A nanobody against a Helicobacter toxin, mutation by mutation

The target is a Helicobacter RelE/ParE family toxin from a type II toxin-antitoxin system, or possibly one domain of it: MQLEIQAPAFKEIQKDFDRKTQEQIIEKLAYFAQNYESIIQTKNVEKLQNSDVYKYRLSLDIRAIFITYYEYENGIIVILSVTSRQNAYKSTKMQKYENLANDFLKSHKTPKKEIK

The starting binder is a 125-residue nanobody: DVQLVESGGGLVNPGGSLRLSCAASGRTVSRLTMGWFRQAPGKEREFVVAILTQGYTWDAVSLEGRFTISRDNAKNTVYLQINSLRPEDTAVYYCASVGPLNGGLFFKPAAYDYWGQGTLVTVSS

Predicted complex (target, then binder):
Amino acid sequence: MQLEIQAPAFKEIQKDFDRKTQEQIIEKLAYFAQNYESIIQTKNVEKLQNSDVYKYRLSLDIRAIFITYYEYENGIIVILSVTSRQNAYKSTKMQKYENLANDFLKSHKTPKKEIK
Amino acid sequence: DVQLVESGGGLVNPGGSLRLSCAASGRTVSRLTMGWFRQAPGKEREFVVAILTQGYTWDAVSLEGRFTISRDNAKNTVYLQINSLRPEDTAVYYCASVGPLNGGLFFKPAAYDYWGQGTLVTVSS
């Protein structure tokens, strides 16, 4: 799987974590993308309530919120947010995650082409 | 295919400043992750700074904020501004690109598909 970290997620990583942890987060996300098929089978990945949005456990206290997007045979892990465990389960965050997912999908589901 | 050409290297005094340029062709820099790396003699290529497709920047902490990347989309060029130059900044500086996705470990050389030839920066002792 290819990895795509959205701008809001990068901002969270830089603001909410020290530099050593920031690099560890990026390394774990890259590892996740390289090993997606095996990691998706583990307890470290679960679907968020009533959505196509998923949570990946980066550490005890850190979660990555993601969707997958497939363009033909090319799969992309789209990282929407990197946040605390507590925030990842809050119902007030679900609309944020859905909005971020929709923003990505709009830019990729309708590729620009010549009209007419 | 992307081609990258660095320029602006040279001899500078300690405490001085220098701006390097990386002219890109083949693809628009706003659709690429662009990075600067450097390599001193006998050392491994070291991450300096990157700019992501969304415009977000990420610099090496060990360089204490002395290195700044910027992007000029009209000229299809990225710049490296180097301030407060020190003798240990002497190295060949490389521009690199990957994209359009923010792939993997952008602070690692292995994440980048295209590389320039490099430009030498020498800081006098």
């Amino acid at each position: 799987m290819q990895l795509e970290i959205q701008a809001p997620a990068f901002k969270e990583i830089q603001k909410d974590f020290d530099r050593k942890t920031q690099e560890q987060i990026i390394e774990k996300l890259a590892y996740f993308a390289q090993n997606y098929e095996s990691i998706i089978q583990t307890k470290n990945v679960e679907k968020l309530q009533n959505s196509d949005v998923y949570k990946y456990r980066l550490s005890l206290d850190i979660r990555a919120i993601f969707i997958t997007y497939y363009e033909y045979e090319n799969g992309i892990i789209v990282i929407l947010s990197v946040t605390s465990r507590q925030n990842a389960y809050k119902s007030t965050k679900m609309q944020k995650y859905e909005n971020l997912a929709n923003d990505f999908l709009k830019s990729h589901k309708t590729p620009k082409k010549e009209i007419k | 295919d992307v081609q990258l050409v660095e320029s602006g290297g040279g001899l500078v005094n300690p405490g001085g400043s220098l701006r390097l340029s990386c002219a890109a062709s083949g693809r628009t820099v706003s659709r690429l992750t662009m990075g600067w790396f450097r390599q001193a003699p006998g050392k491994e290529r070291e991450f300096v700074v990157a700019i992501l497709t969304q415009g977000y920047t990420w610099d090496a902490v060990s360089l204490e904020g002395r290195f700044t990347i910027s992007r000029d989309n009209a000229k299809n060029t990225v710049y490296l501004q180097i301030n407060s130059l020190r003798p240990e900044d002497t190295a060949v500086y490389y521009c690199a690109s990957v994209g359009p996705l923010n792939g993997g470990l952008f602070f690692k050389p292995a994440a980048y598909d295209y590389w320039g030839q490099g430009t030498l920066v020498t800081v006098s002792s």

Residues are numbered sequentially along each chain, with no antibody numbering scheme. The site on the target includes a helical surface, running from Ala7 to Ala30, and strand residues such as Gln2, Ile5 and Ile76. Its hydrophobic Phe10 and Ile26 lie among charged residues: Lys11, Arg19, Glu23 and Glu27. The nanobody approaches mainly through its CDR2 and CDR3 loops.

All structures and effects on binding here are computed from a model's view of the interface, and none is measured. Each candidate is made from the best design so far, the incumbent, and compared with it.

With tyrosine in place of both Thr57 and Asp59 in CDR2, the binder likely ranks below the incumbent. Thr57 hydrogen bonds through its backbone to the target's Gln14, while Asp59 holds the target's Arg19 with a salt bridge and a backbone hydrogen bond. The candidate cannot be placed reliably on the target. Losing the charge pair is a plausible cause, though either mutation could contribute.

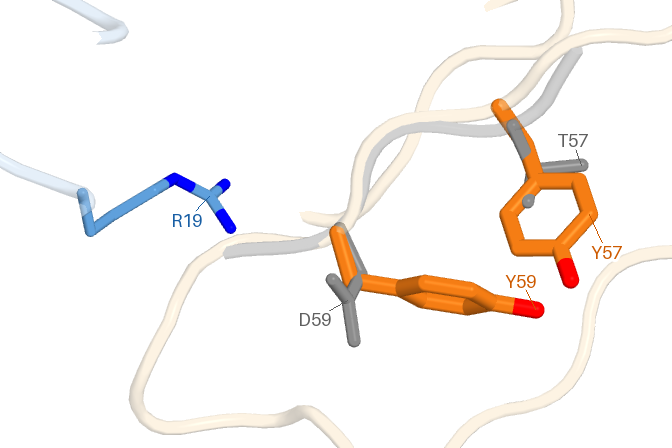
Tyrosines in place of Thr57 and Asp59, laid onto the earlier pose near the target's Arg19, with old side chains gray, new ones orange and target residues blue. Only one of the repeated predictions is pictured each time, with dashes for its possible hydrogen bonds; the description keeps to bonds found in a majority of the models.

The next candidate has arginine in place of Phe107 in CDR3, and is predicted to bind far less strongly than the incumbent. The phenylalanine lies against the target's Glu23, Ile26 and Glu27. Arginine might seem a natural partner for the glutamates, but no dependable pose emerges, and the contacts leave the drop unexplained.

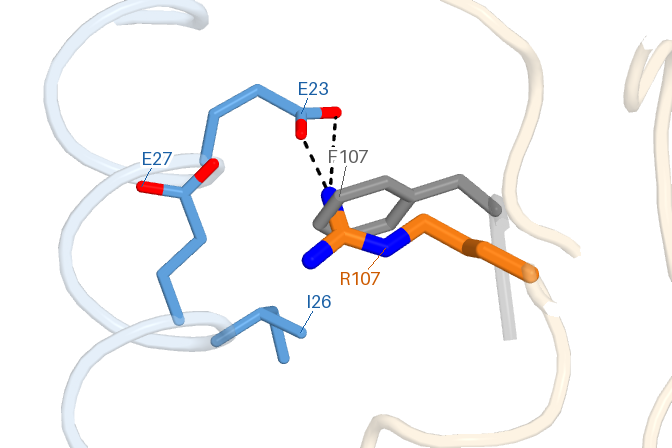
Arginine in place of Phe107, with the target's Glu23, Ile26 and Glu27.

With tyrosine in place of Trp58 in CDR2, predicted binding is reduced. The tryptophan spreads across the target's Phe10, Ile13, Gln14 and Gln22, whereas the candidate's position is uncertain. Tyrosine's smaller ring probably cannot cover the same surface.

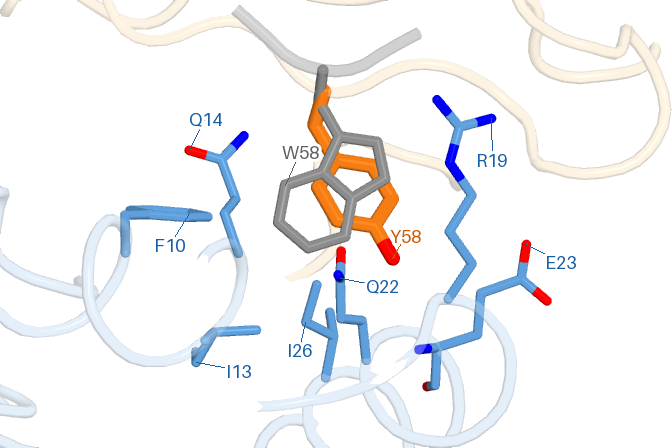
Tyrosine in place of Trp58, among target residues including Phe10, Ile13, Gln14 and Gln22.

Bearing alanine in place of Gly104 and leucine in place of Phe106, both in CDR3, the binder is expected to bind much less strongly. Gly104 only grazes the target's Leu3, Ile26 and Ala30, while Phe106 rests on its Phe10 and Ile26. The model finds no convincing arrangement for this candidate. The added methyl may crowd the loop, or leucine may fill the aromatic ring's space poorly.

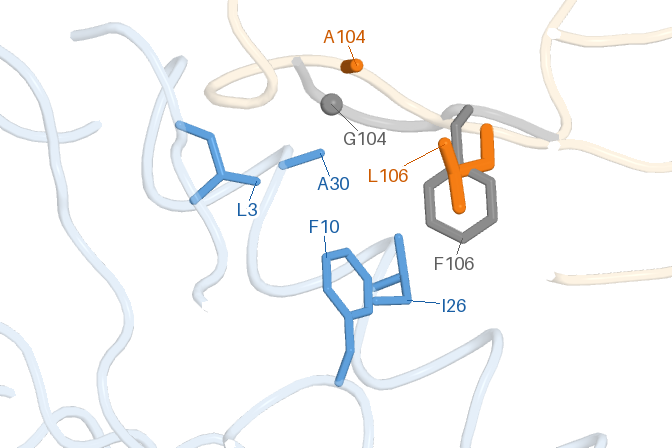
Alanine in place of Gly104 and leucine in place of Phe106, laid onto the earlier pose by the target's Leu3, Phe10, Ile26 and Ala30.

For the candidate with tyrosine in place of Leu52 and lysine in place of Tyr56, modelled binding trails the incumbent's by a long way. Both original CDR2 residues touch the target's Phe10, and Tyr56 also lies along Lys11 and hydrogen bonds to Gln14. No trustworthy pose remains. The new lysine could be repelled by the target's Lys11, and the new tyrosine could be too bulky, but their effects cannot be separated.

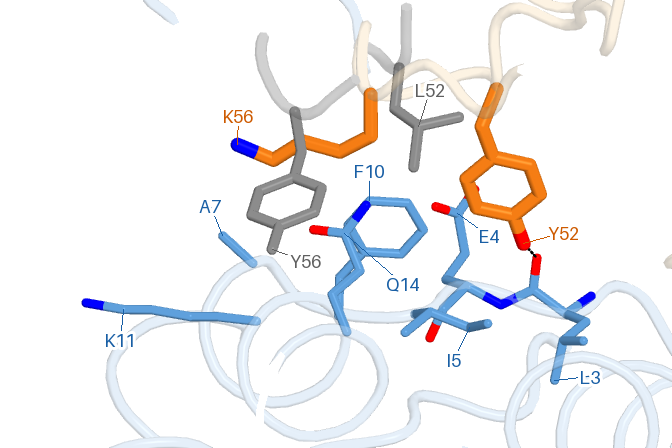
Tyrosine in place of Leu52 and lysine in place of Tyr56, with the target's Phe10, Lys11, Gln14 and nearby residues.

Given valine in place of Leu52 and asparagine in place of Lys108, predicted affinity decreases. Lys108, in CDR3, only brushes the target's Glu27, so the more obvious risk is that the shorter valine fails to reach the target's Phe10 as leucine does. With paired mutations and an unresolved pose, that remains an inference.

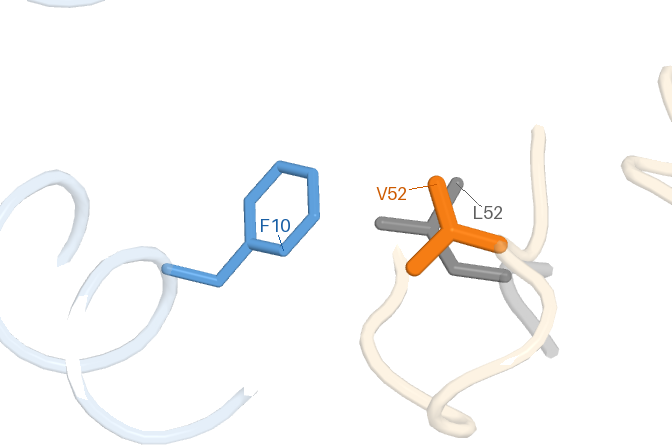
Valine in place of Leu52, beside the target's Phe10.

With phenylalanine in place of Tyr56, the binder likely ranks alongside the incumbent, which stays. Without the hydroxyl, the ring sits against the target's Ala7 and Phe10, giving up the contact with Lys11 and the hydrogen bond to Gln14. That bond appears dispensable.

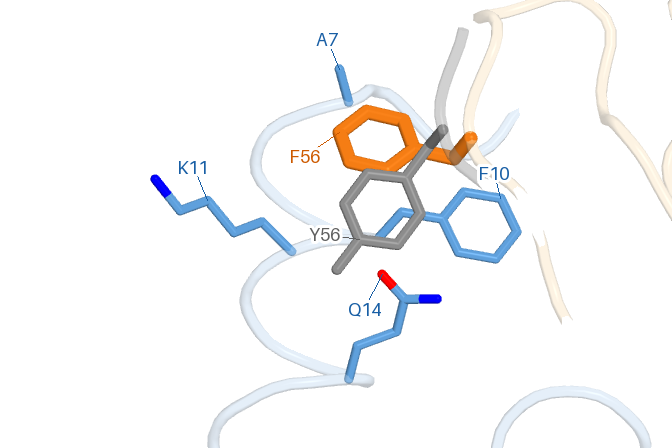
Phenylalanine in place of Tyr56, with the target's Ala7, Phe10, Lys11 and Gln14.

A candidate with glycine in place of Trp58 and arginine in place of Leu101 is computed to bind far less strongly than the incumbent. Glycine removes the large ring covering the target's Phe10 and Ile13. Arginine brings a charge to the CDR3 position that meets the target's Gln2 and hydrophobic Ile76. Either could explain why the model cannot settle on a pose.

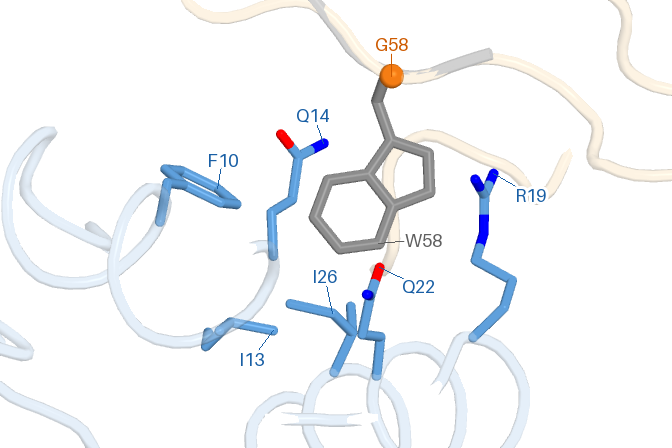
Glycine in place of Trp58, laid onto the earlier pose near the target's Phe10, Ile13, Gln14 and Gln22.

After methionine goes in place of Gly104, predicted binding falls. The glycine's light touch on the target's Leu3, Ile26 and Ala30 might suggest a gap to fill, yet the candidate has no reliable placement. The loop may have little room here, or may need a backbone shape that glycine adopts most easily.

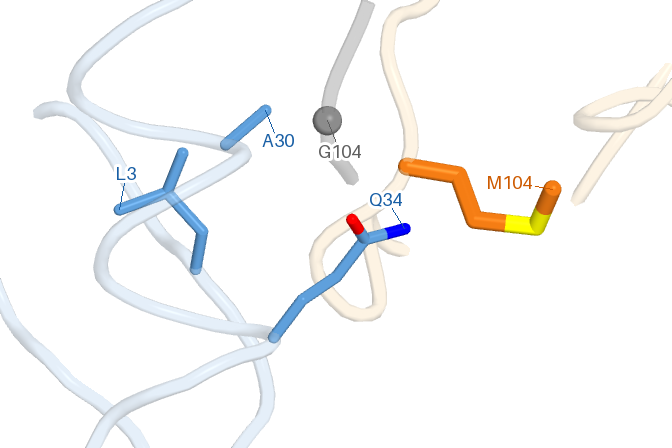
Methionine in place of Gly104, with the target's Leu3, Ala30 and Gln34.

Carrying aspartate in place of Tyr56 and phenylalanine in place of Leu101, the binder is expected to bind more strongly, and becomes the incumbent. Asp56 stays against the target's Phe10 and trades the hydrogen bond to Gln14 for a salt bridge with Lys11. Phe101 meets the target's Gln2 and Ile76, as leucine did. Elsewhere, the binder's Gly103 gains a backbone hydrogen bond to the target's Leu3, and Trp58 loses touch with Ile13. The charge pair and the larger hydrophobic side chain may both help.

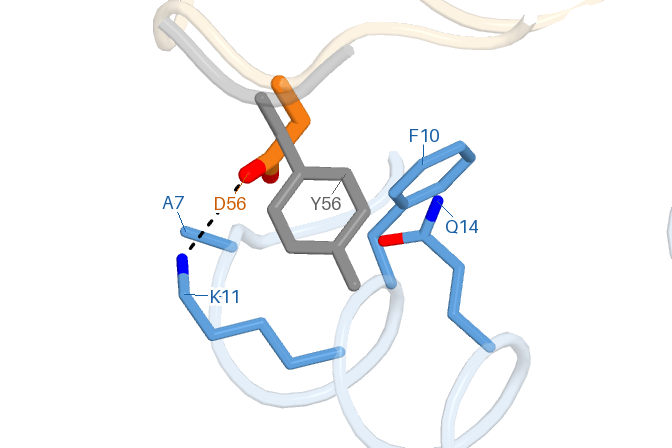
Aspartate in place of Tyr56, with the target's Ala7, Phe10, Lys11 and Gln14.

With serine in place of Gly103 and lysine in place of Phe107, modelled binding far surpasses the incumbent's, and both mutations are carried forward. Lys107 exchanges the ring's packing against the target's Ile26 and Glu27 for a salt bridge with Glu23. Ser103 only skims the target's Leu3, where glycine made a backbone bond.

The wider interface shifts too. The binder's Trp58 regains Ile13 and hydrogen bonds to Glu23, which Val61 now also touches, while its Phe101, Asn102 and Leu105 lose contacts with Gln2, Glu4 and Ile26, respectively. Since arginine at 107 fares poorly in the starting design, positive charge alone is an insufficient explanation. Lysine's shape, the serine or the previously adopted mutations may matter.

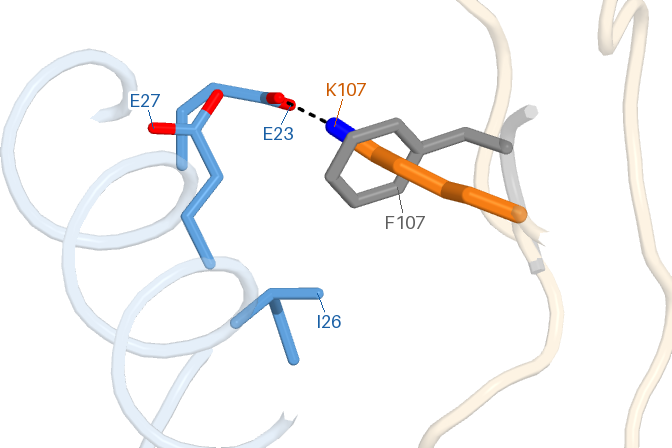
Lysine in place of Phe107, with the target's Glu23, Ile26 and Glu27.

Put tryptophan in place of Lys108, and affinity will probably increase, making this candidate the incumbent. The lysine by now makes only glancing contact with the target's Ala30 and Gln34, whereas tryptophan lies across Ile26, Glu27 and Ala30. It plausibly covers helix surface vacated by the ring at 107. The binder's Pro100 also gains a backbone hydrogen bond to Gln2, and Phe101 moves from Glu4 toward the target's Ile76 and Phe104, although Asn102 loses a backbone bond to Ile5.

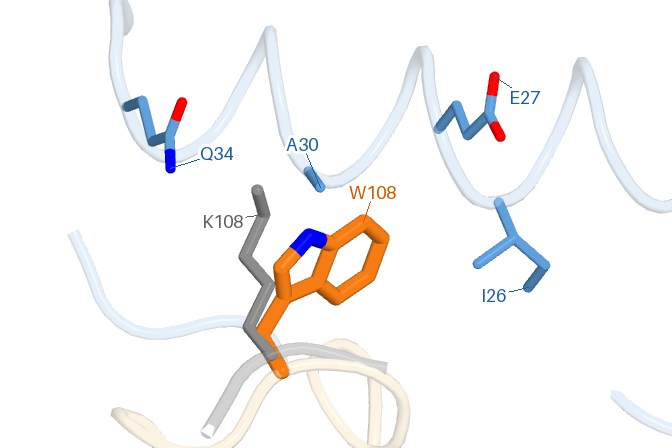
Tryptophan in place of Lys108, with the target's Ile26, Glu27, Ala30 and Gln34.

With glycine in place of Leu105 and lysine in place of Trp108, the binder likely ranks far below the incumbent. These mutations remove the leucine that rests on the target's Leu3 and Ala30 and the ring that covers Ile26, and the pose becomes uncertain. Restoring lysine undoes the previous gain, and stripping the leucine probably adds to the loss.

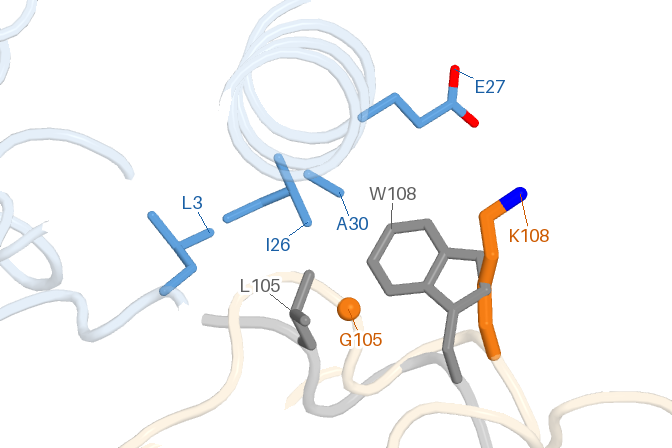
Glycine in place of Leu105 and lysine in place of Trp108, with the target's Leu3, Ile26, Glu27 and Ala30.

The candidate with tryptophan in place of Phe106 is predicted to bind much more weakly than the incumbent. The new ring still touches the target's Phe10 and Ile26, though the binder's Asn102 loses a backbone hydrogen bond to Glu4. That small change hardly explains so large a drop, but the bigger ring may strain a snug fit.

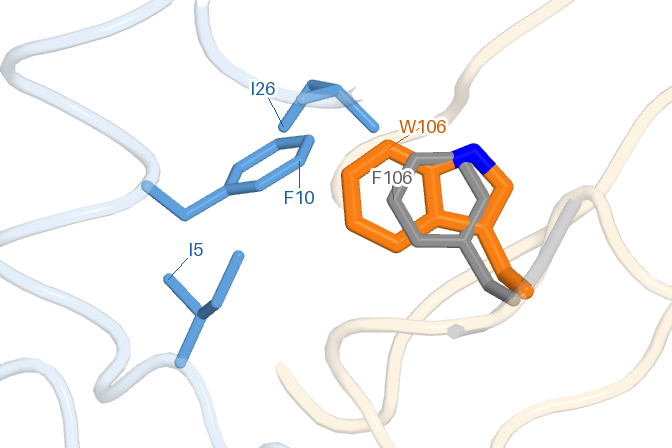
Tryptophan in place of Phe106, with the target's Ile5, Phe10 and Ile26.

With glycine in place of Gln54 in CDR2 and alanine in place of Asp113 in CDR3, predicted binding is essentially unaltered, so the incumbent stays. Gln54's packing against the target's Ala7 dwindles to a faint touch, and neither residue at 113 contacts the target consistently. Both side chains seem peripheral.

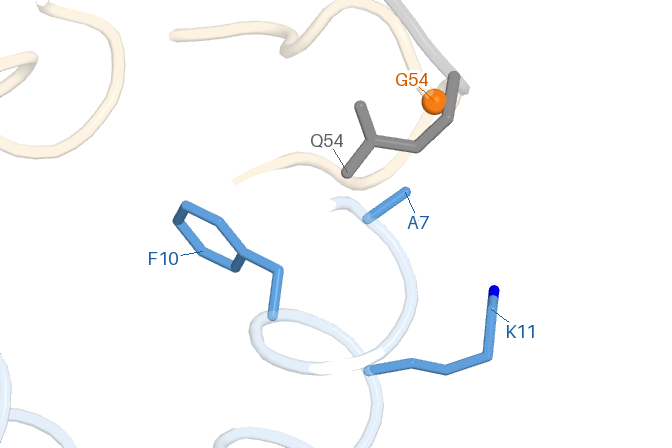
Glycine in place of Gln54, with the target's Ala7, Phe10 and Lys11.

The best design overall carries Asp56, Phe101, Ser103, Lys107 and Trp108. It has a confidently modelled interface and is predicted to bind far better than the start: DVQLVESGGGLVNPGGSLRLSCAASGRTVSRLTMGWFRQAPGKEREFVVAILTQGDTWDAVSLEGRFTISRDNAKNTVYLQINSLRPEDTAVYYCASVGPFNSGLFKWPAAYDYWGQGTLVTVSS

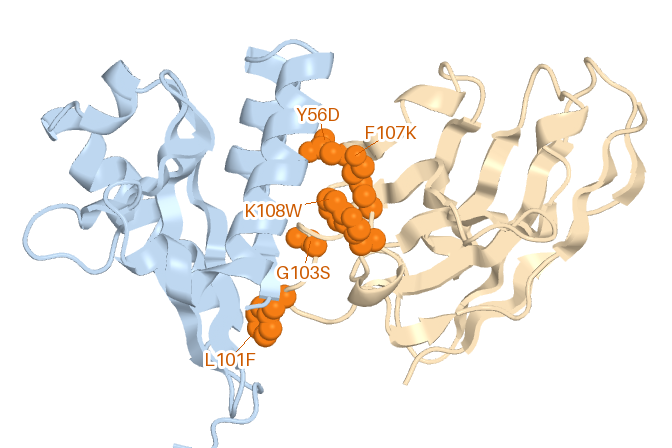
The final complex, with the target pale blue, the binder pale orange and the side chains that differ from the start shown as orange spheres.

For this target, the predictions favor well-fitted hydrophobic side chains over its Phe10, Ile26 and Ala30: leucine at binder positions 52 and 105, tryptophan at 58 and 108, and phenylalanine at 106. Around that core they favor matched charges, with the binder's Asp56 facing Lys11, Asp59 facing Arg19, and Lys107 bridging Glu23 and, in the final model, Glu27.

Along the target's strand from Gln2 to Ile5, the favored design makes hydrogen bonds from binder residues 100 to 104, mostly through the backbone but also through Ser103's hydroxyl. Its Phe101 nestles against the target's Tyr69, Ile76, Phe104 and His108. Asp56, Phe101, Ser103 and Lys107 arrive in pairs, so their individual contributions remain uncertain.

The predictions argue against shrinking the binder's Trp58, resizing Phe106, adding a side chain at Gly104 or putting arginine at 107. More tentatively, they disfavor replacing Leu52, Asp59 or Leu105, or placing a positive charge at 56 or 101. Positions 54 and 113 appear to leave more freedom.